# Designing a minibinder for a DUF4362 domain-containing protein

This site on a DUF4362 domain-containing protein from Bacillales mixes acidic side chains, tyrosine rings and polar loops. Such groups interact well with water, so a binder must repay the cost of displacing it. The effects described here, structures and outcomes alike, are model predictions that have not been verified by measurement.

Target sequence: MLLGCQQENETSNPKKIYSTEDVKESDVVDRHGEISNIDIFETFIDHVRSGVKDEIRISVYTTEGDPIFHNLNYDVNKIQYTYDNSQDVYAGTGKGKESTSCSNIESRNTENGVEYYLTECTSEVGNSFYFRVSN

Starting binder, 83 residues: QRRLGIAQEMRERFERGEDPERFLDFVREYRDEREELREEFRRSGNIEYYIEQFQELLQLIRRNPEYREAIQELRAILRVLMQ

Predicted structure:
Amino acid sequence: MLLGCQQENETSNPKKIYSTEDVKESDVVDRHGEISNIDIFETFIDHVRSGVKDEIRISVYTTEGDPIFHNLNYDVNKIQYTYDNSQDVYAGTGKGKESTSCSNIESRNTENGVEYYLTECTSEVGNSFYFRVSN
Amino acid sequence: QRRLGIAQEMRERFERGEDPERFLDFVREYRDEREELREEFRRSGNIEYYIEQFQELLQLIRRNPEYREAIQELRAILRVLMQ
């Protein structure tokens, strides 16, 4: 047991404003509002609006440097959303993946940027999705 | 003694829909006292029970966007309790 931190499924300590080992190059990454790979997210939004299948993962770092994963899988009919806090050291026995099916992803303008959220989800798990693209 | 029940008081305020800004201020008051919370919970002999109460609250709040700002404060409390 050692470990961990990094990708391989386990590694030692995420130390880690710099640890990205569990985060993939293809992820959209949100480090406290600084977003990498925003083009991948924008393409996903375009695909949902045009009826083209797509799947992305958004990795959002906690204050402690652990990633929370948000998977969005658009299958042309619905967006399948999975929230995954498996790596959150503070999640307790509630750690793990939770999923719901949602009809759409929408946005609204706010004073701090554009907020994206899921609508018409089969459960409140969908409210765990929150993604803001700053001004 | 009053501190022993604080996670449940926070949960009660959340469940009855207390104004999110007032709720956040209440959480911050106890975040500022997090070392004292740890000591009182340790003296009770059952700190794991209180840690679980905060973890459960964190999971409930995550599903309600209006209260999202309290998440970081609850995490700060948990960080100290789990040392």

Every substitution is in the binder. Each candidate is compared with the parent sequence, the best design so far, which carries forward unless a replacement is named.

## Glycine in place of Arg62, glutamine in place of Arg75

Problem: What follows from changing these arginines in helices 3 and 4?

Solution: The candidate ranks far lower, with no reliable pose. In the parent sequence, Arg62 forms a salt bridge with target Glu98, and Arg75 with target Glu64 and Asp88. Neutral replacements cannot supply that charge pairing, a likely cause.

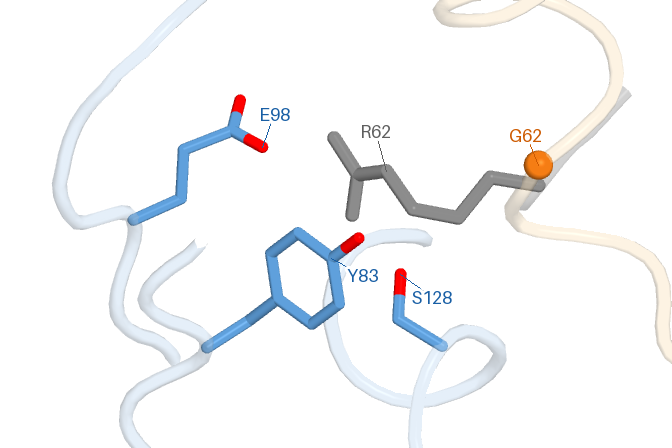
Glycine in place of Arg62, overlaid on the parent pose near Tyr83, Glu98 and Ser128, with the old side chain gray, the new orange and target residues blue. These views use one predicted model apiece and draw its polar contacts as dashes; a bond that most other predictions lack is treated as absent in the text.

## Asparagine in place of Arg62, glutamine in place of Arg63

Problem: How do neutral amides fare at these helix 3 positions?

Solution: The candidate badly underperforms in silico and has no dependable pose. Both arginines pair with target Glu98, and shorter, uncharged amides probably cannot compensate.

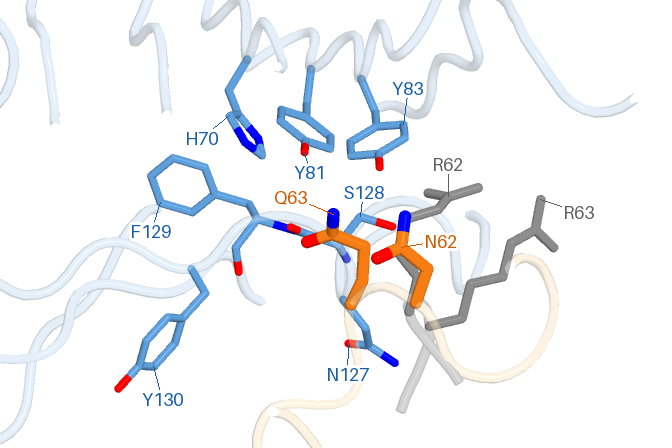
Asparagine 62 and glutamine 63, overlaid on the parent pose near target Tyr83, Asn127 and Ser128.

## Aspartate in place of Gln72, lysine in place of Met82

Problem: What does adding opposite charges to helix 4 do?

Solution: The modelled interaction gets much stronger, and this becomes the parent sequence. Lys82 lies against target Tyr90 as methionine did, and adds a hydrogen bond to the target's Val89 backbone. Position 72 still only grazes target Thr63. Binder Glu52 gains packing and hydrogen bonds with target Thr93, while Arg62 loses its hydrogen bond to target Tyr83 and its packing on Ser128. Neither substitution can be credited alone.

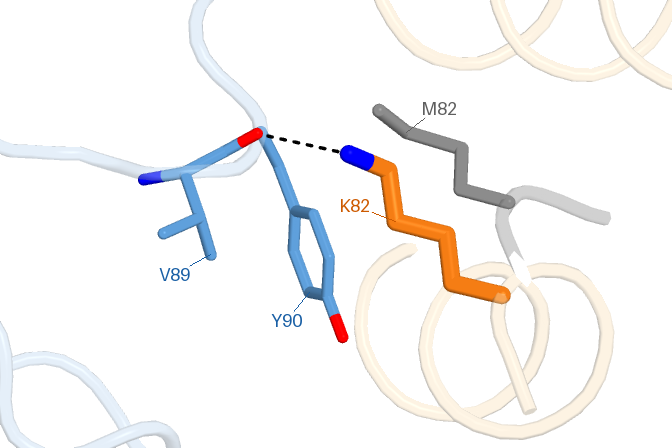
Lysine in place of Met82, beside target Val89 and Tyr90.

## Glutamine in place of Arg62, lysine in place of Arg63

Problem: What happens when this helix 3 pair keeps one positive charge?

Solution: Predicted binding is greatly reduced. Lys63 preserves the salt bridge to target Glu98 but loses contact with Glu124 and Asn127. Gln62 gives up its bridge and only brushes target Tyr83, Asn127 and Ser128. A single charge here appears insufficient.

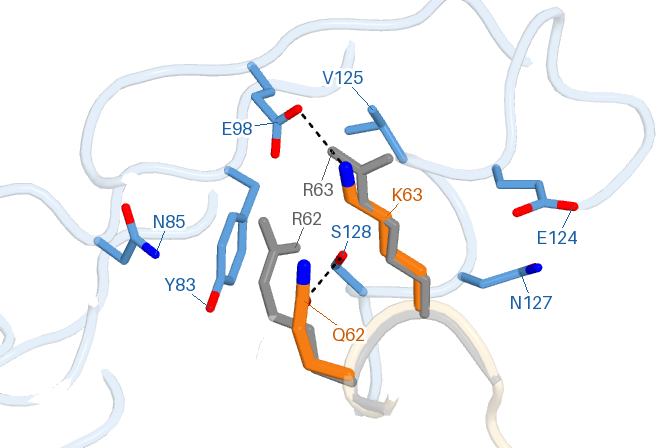
Glutamine 62 and lysine 63 near target Tyr83, Glu98 and Asn127.

## Glutamine in place of Tyr30, aspartate in place of Glu69

Problem: How do these changes in helices 2 and 4 compare?

Solution: The candidate outperforms in silico and becomes the parent sequence. Neither position touches the target steadily, before or after, and Lys82 loses its hydrogen bond to target Val89. The contacts do not explain the gain.

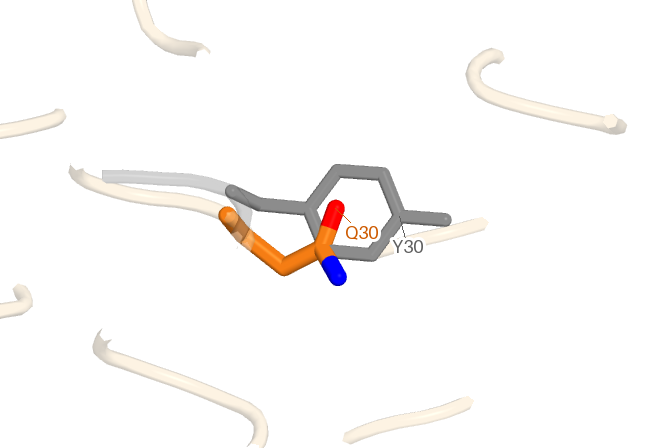
Glutamine in place of Tyr30, with no target residue close enough to draw.

## Valine in place of Ile6, glutamate in place of Arg34

Problem: What comes of a smaller helix 1 residue and a helix 2 charge reversal?

Solution: Predicted binding is essentially unchanged, so the parent sequence stays. Neither position has lasting target contacts in either design. Binder Gln55 gains a hydrogen bond to the target's Tyr90 backbone, without evident benefit.

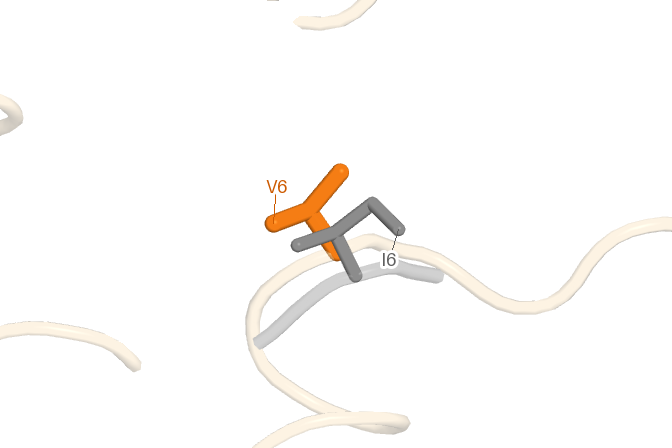
Valine in place of Ile6, with no target residue close enough to draw.

## Glutamine in place of Asp72, methionine in place of Lys82

Problem: What does restoring these original helix 4 residues do?

Solution: The reversal is expected to hurt. Met82 still rests on target Tyr90, but position 72 no longer grazes target Thr63, and binder Glu52 loses target Thr93. The charged pair may favor a pose that brings Glu52 within reach.

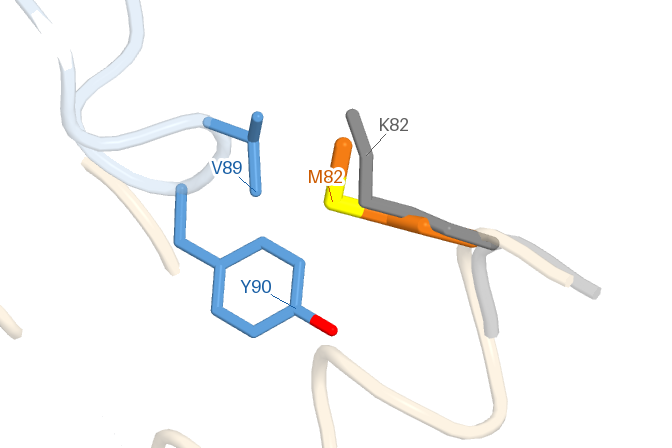
Methionine in place of Lys82, beside target Val89 and Tyr90.

## Alanine in place of Arg68, histidine in place of Arg75

Problem: How does helix 4 fare with these smaller residues?

Solution: The candidate ranks much lower, and its placement is uncertain. Arg68 packs against target Tyr130 but sits near the like charge of target Arg108. Any relief from removing it is probably outweighed because histidine, short and mostly neutral, poorly replaces Arg75's salt bridges.

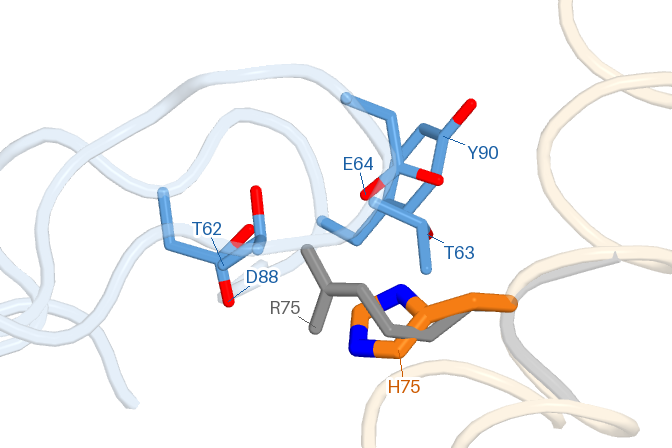
Histidine in place of Arg75, overlaid on the parent pose near target Glu64, Asp88 and Tyr90.

## Threonine in place of Gln55, proline in place of Arg75

Problem: What do these residues do within helices 3 and 4?

Solution: The candidate underperforms severely in silico, without a trustworthy pose. Gln55 lies against target Tyr90 and Gly92, which threonine may not reach. Proline removes Arg75's charge and could also distort the helix.

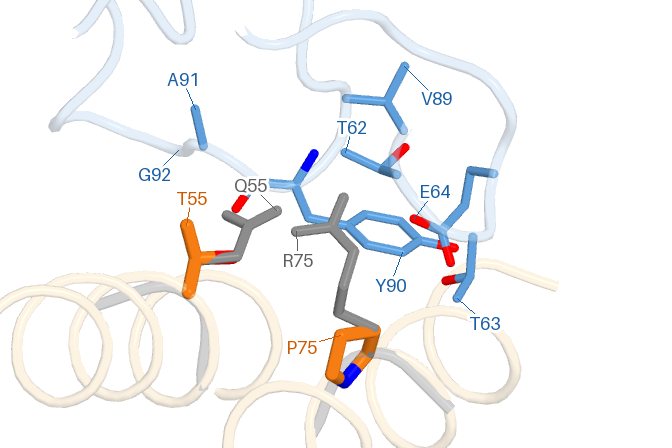
Threonine 55 and proline 75, overlaid on the parent pose near target Glu64, Tyr90 and Gly92.

## Isoleucine in place of Glu52, methionine in place of Arg75

Problem: How do hydrophobic residues fare at these positions in helices 3 and 4?

Solution: Predicted binding drops sharply, and no convincing pose emerges. Isoleucine's side chain cannot make Glu52's hydrogen bonds to target Thr93. Methionine might mimic Arg75's packing on target Thr62 and Tyr90, but not its salt bridges.

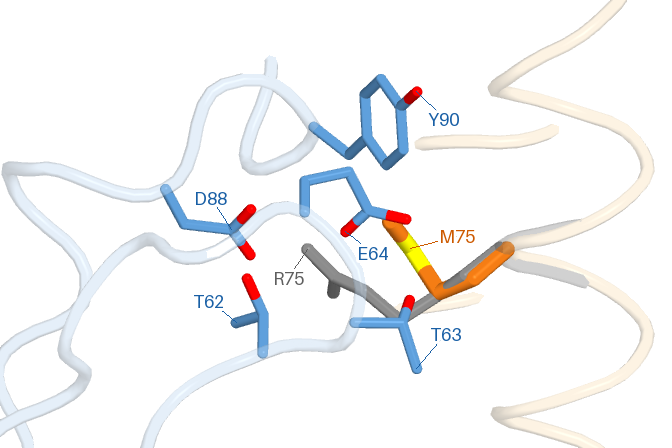
Methionine in place of Arg75, overlaid on the parent pose near target Thr62, Glu64 and Asp88.

## Threonine in place of Leu58, tryptophan in place of Arg79

Problem: What follows from a smaller residue in helix 3 and a bulkier one in helix 4?

Solution: The modelled interaction gets much weaker. Arg79 bonds to target Thr63, Glu64 and Tyr90, whereas tryptophan merely skims Tyr90. Position 58 loses its slight touch on that tyrosine, and binder Glu52 loses target Thr93. New hydrogen bonds elsewhere apparently cannot compensate.

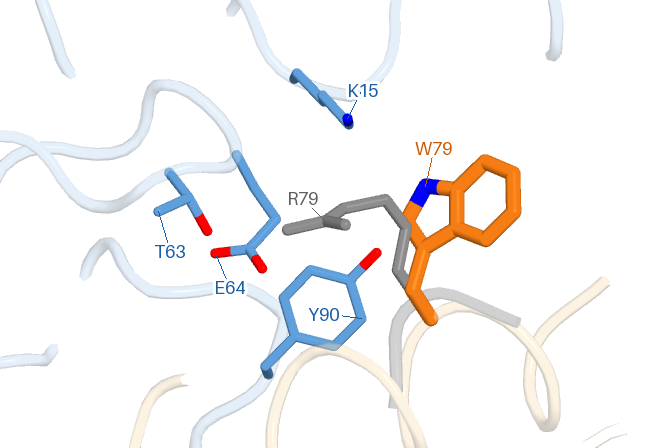
Tryptophan in place of Arg79, near target Thr63, Glu64 and Tyr90.

## Phenylalanine in place of Leu58, tyrosine in place of Arg62

Problem: What do aromatic rings do in helix 3?

Solution: They are expected to hurt considerably. Tyr62 packs against target Tyr83 and Ser128 but loses the Glu98 salt bridge and Ser128 hydrogen bond. Phe58 only grazes target Asp88, and binder Glu52 loses target Thr93. Ring packing seems a poor exchange for charge pairing.

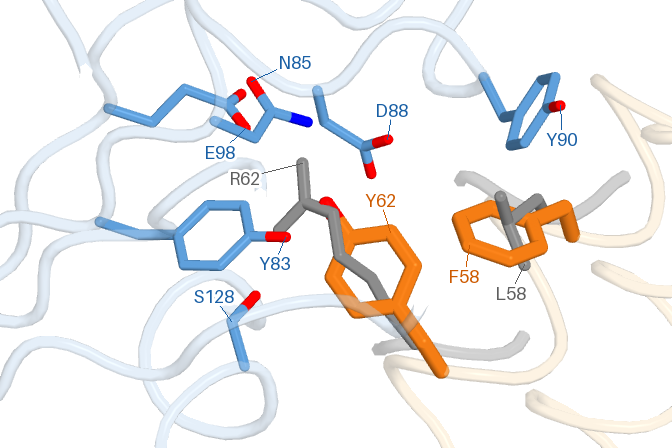
Phenylalanine 58 and tyrosine 62 near target Tyr83, Asp88 and Glu98.

## Methionine in place of Arg75, isoleucine in place of Leu78

Problem: How does this hydrophobic pair fare in helix 4?

Solution: It ranks far lower, with no credible pose. Both original residues press against target Tyr90. Branching nearer the backbone may disturb that fit at 78, though Arg75's lost charge could suffice as an explanation.

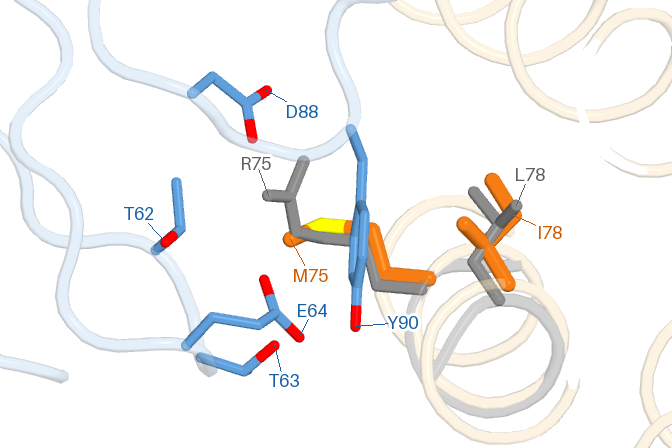
Methionine 75 and isoleucine 78, overlaid on the parent pose near target Glu64, Asp88 and Tyr90.

## Glutamate in place of Pro65, phenylalanine in place of Leu78

Problem: What happens when the loop and helix 4 change together?

Solution: Predicted binding is much reduced, and the pose is unresolved. Pro65 rests on target Asn127 and may stiffen the binder's loop, while phenylalanine may crowd target Tyr90 where leucine fits. Either change could be responsible.

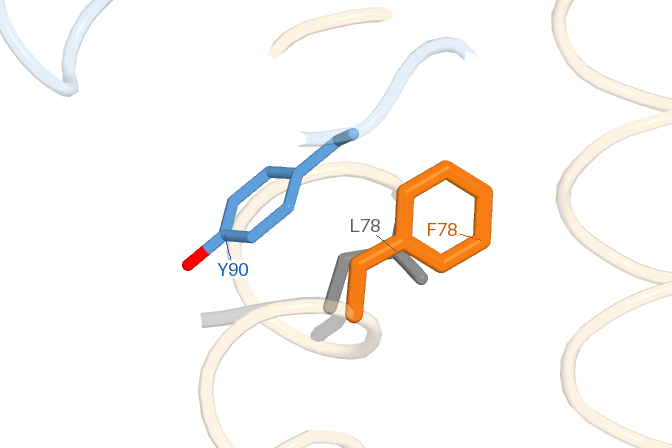
Phenylalanine in place of Leu78, beside target Tyr90.

## Methionine in place of Gln59, asparagine in place of Asp72

Problem: What does lowering polarity in helices 3 and 4 do?

Solution: The modelled interaction gets weaker. Methionine loses Gln59's hydrogen bond to target Asn85 and only brushes Gly94. Asn72 packs more closely on target Thr63, but binder Glu52 loses target Thr93. The lost hydrogen bonds plausibly outweigh the packing.

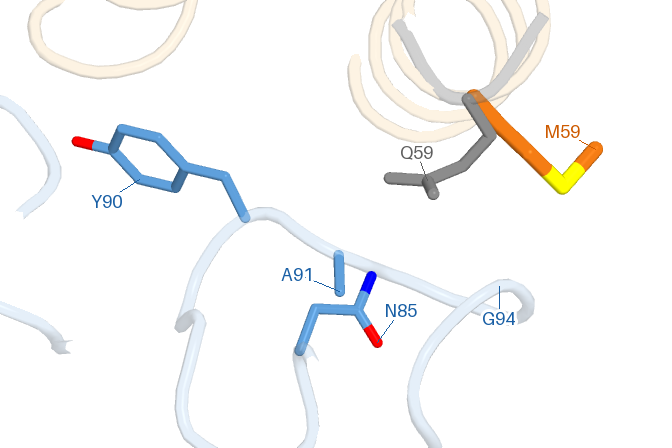
Methionine in place of Gln59, near target Asn85 and Gly94.

## Valine in place of Leu58, glutamate in place of Arg63

Problem: How does helix 3 respond to a shorter residue and a reversed charge?

Solution: The candidate underperforms heavily in silico and cannot be placed reliably. Leu58 hardly touches target Tyr90, so the likelier cause is position 63, where attraction to target Glu98 would become repulsion.

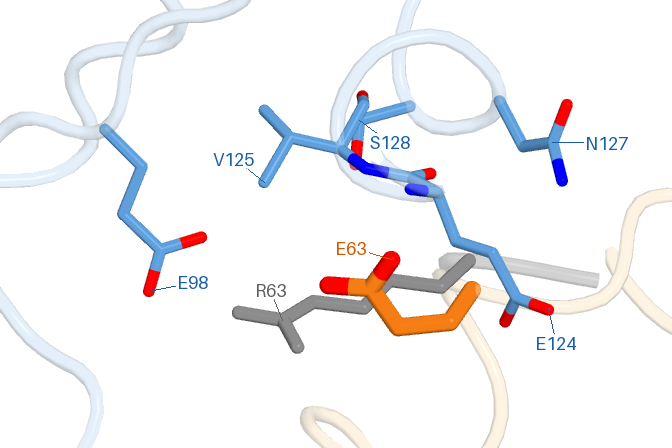
Glutamate in place of Arg63, overlaid on the parent pose near target Glu98, Glu124 and Asn127.

## Aspartate in place of Glu56, tryptophan in place of Arg75

Problem: What follows from a shorter acid in helix 3 and a large ring in helix 4?

Solution: The pair is expected to hurt greatly, leaving no clear pose. Glu56 only skims target Thr93. Tryptophan probably matters more, offering bulk but no charge to target Glu64 and Asp88.

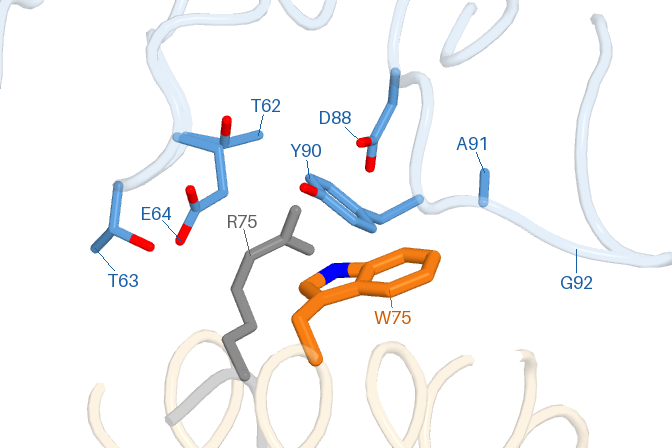
Tryptophan in place of Arg75, overlaid on the parent pose near target Glu64, Asp88 and Tyr90.

## Tyrosine in place of Arg62, alanine in place of Arg63

Problem: How do a ring and a methyl group fare in helix 3?

Solution: The candidate ranks much lower and lacks a settled pose. Neither replacement can form the arginines' salt bridges with target Glu98, which likely explains the decline.

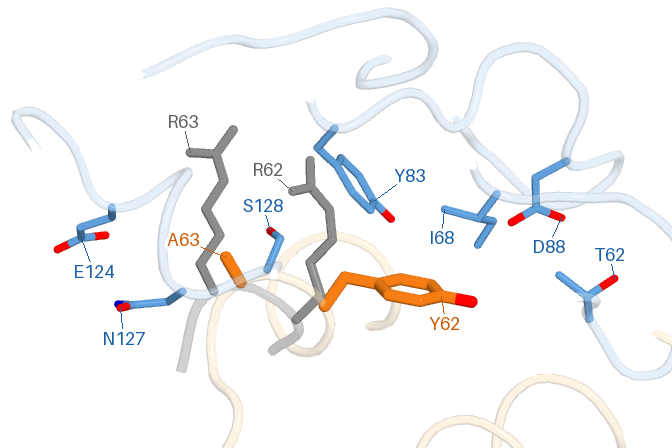
Tyrosine 62 and alanine 63, overlaid on the parent pose near target Tyr83, Asn127 and Ser128.

## Asparagine in place of Gln55, glutamate in place of Arg62

Problem: What do a shorter amide and an acid do in helix 3?

Solution: The modelled interaction weakens greatly. Asn55 keeps target Gly92 but trades Tyr90 for Ala91. Glu62 hydrogen-bonds to target Tyr83, yet loses the Glu98 bridge and approaches Asp88, which probably repels it. Binder Gln59 and Arg63 also lose hydrogen bonds.

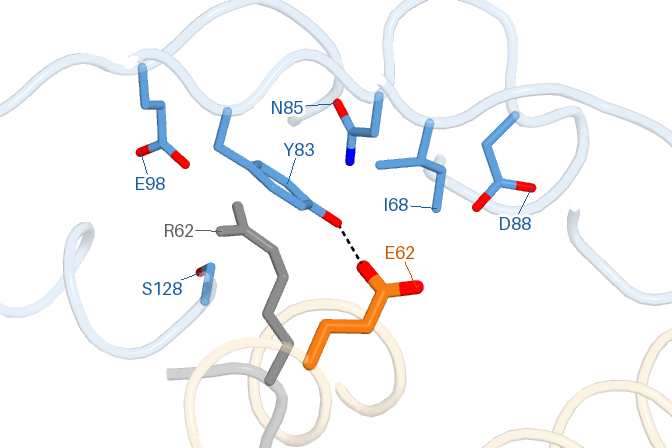
Glutamate in place of Arg62, near target Tyr83, Asp88 and Glu98.

## What this target wants from a binder

The best design carries Gln30, Asp69, Asp72 and Lys82. It ranks far higher than the start, with a confidently predicted interface.

Final sequence: QRRLGIAQEMRERFERGEDPERFLDFVREQRDEREELREEFRRSGNIEYYIEQFQELLQLIRRNPEYRDAIDELRAILRVLKQ

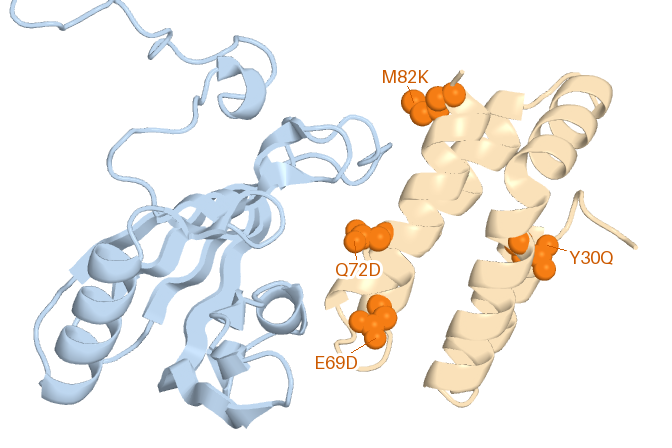
The final complex, with the target pale blue, the binder pale orange and side chains that differ from the start as orange spheres.

The predictions favor long, positive side chains facing the target's acids: binder Arg62 and Arg63 at Glu98, Arg75 at Glu64 and Asp88, and Arg79 at Glu64. They also favor surrounding target Tyr90 with binder Gln55, Arg75, Leu78 and Lys82, and keeping Pro65 against target Asn127. Polar side chains suit the target's loops, with binder Glu52 at Thr93 and Gln59 at Asn85. Asp72 and Lys82 are favored together, as are Gln30 and Asp69.

The predictions argue against neutral or acidic replacements for those four arginines, even rings that preserve packing, and against changes that pull Glu52 from target Thr93. Because every candidate carries two substitutions, each single-position preference remains an inference.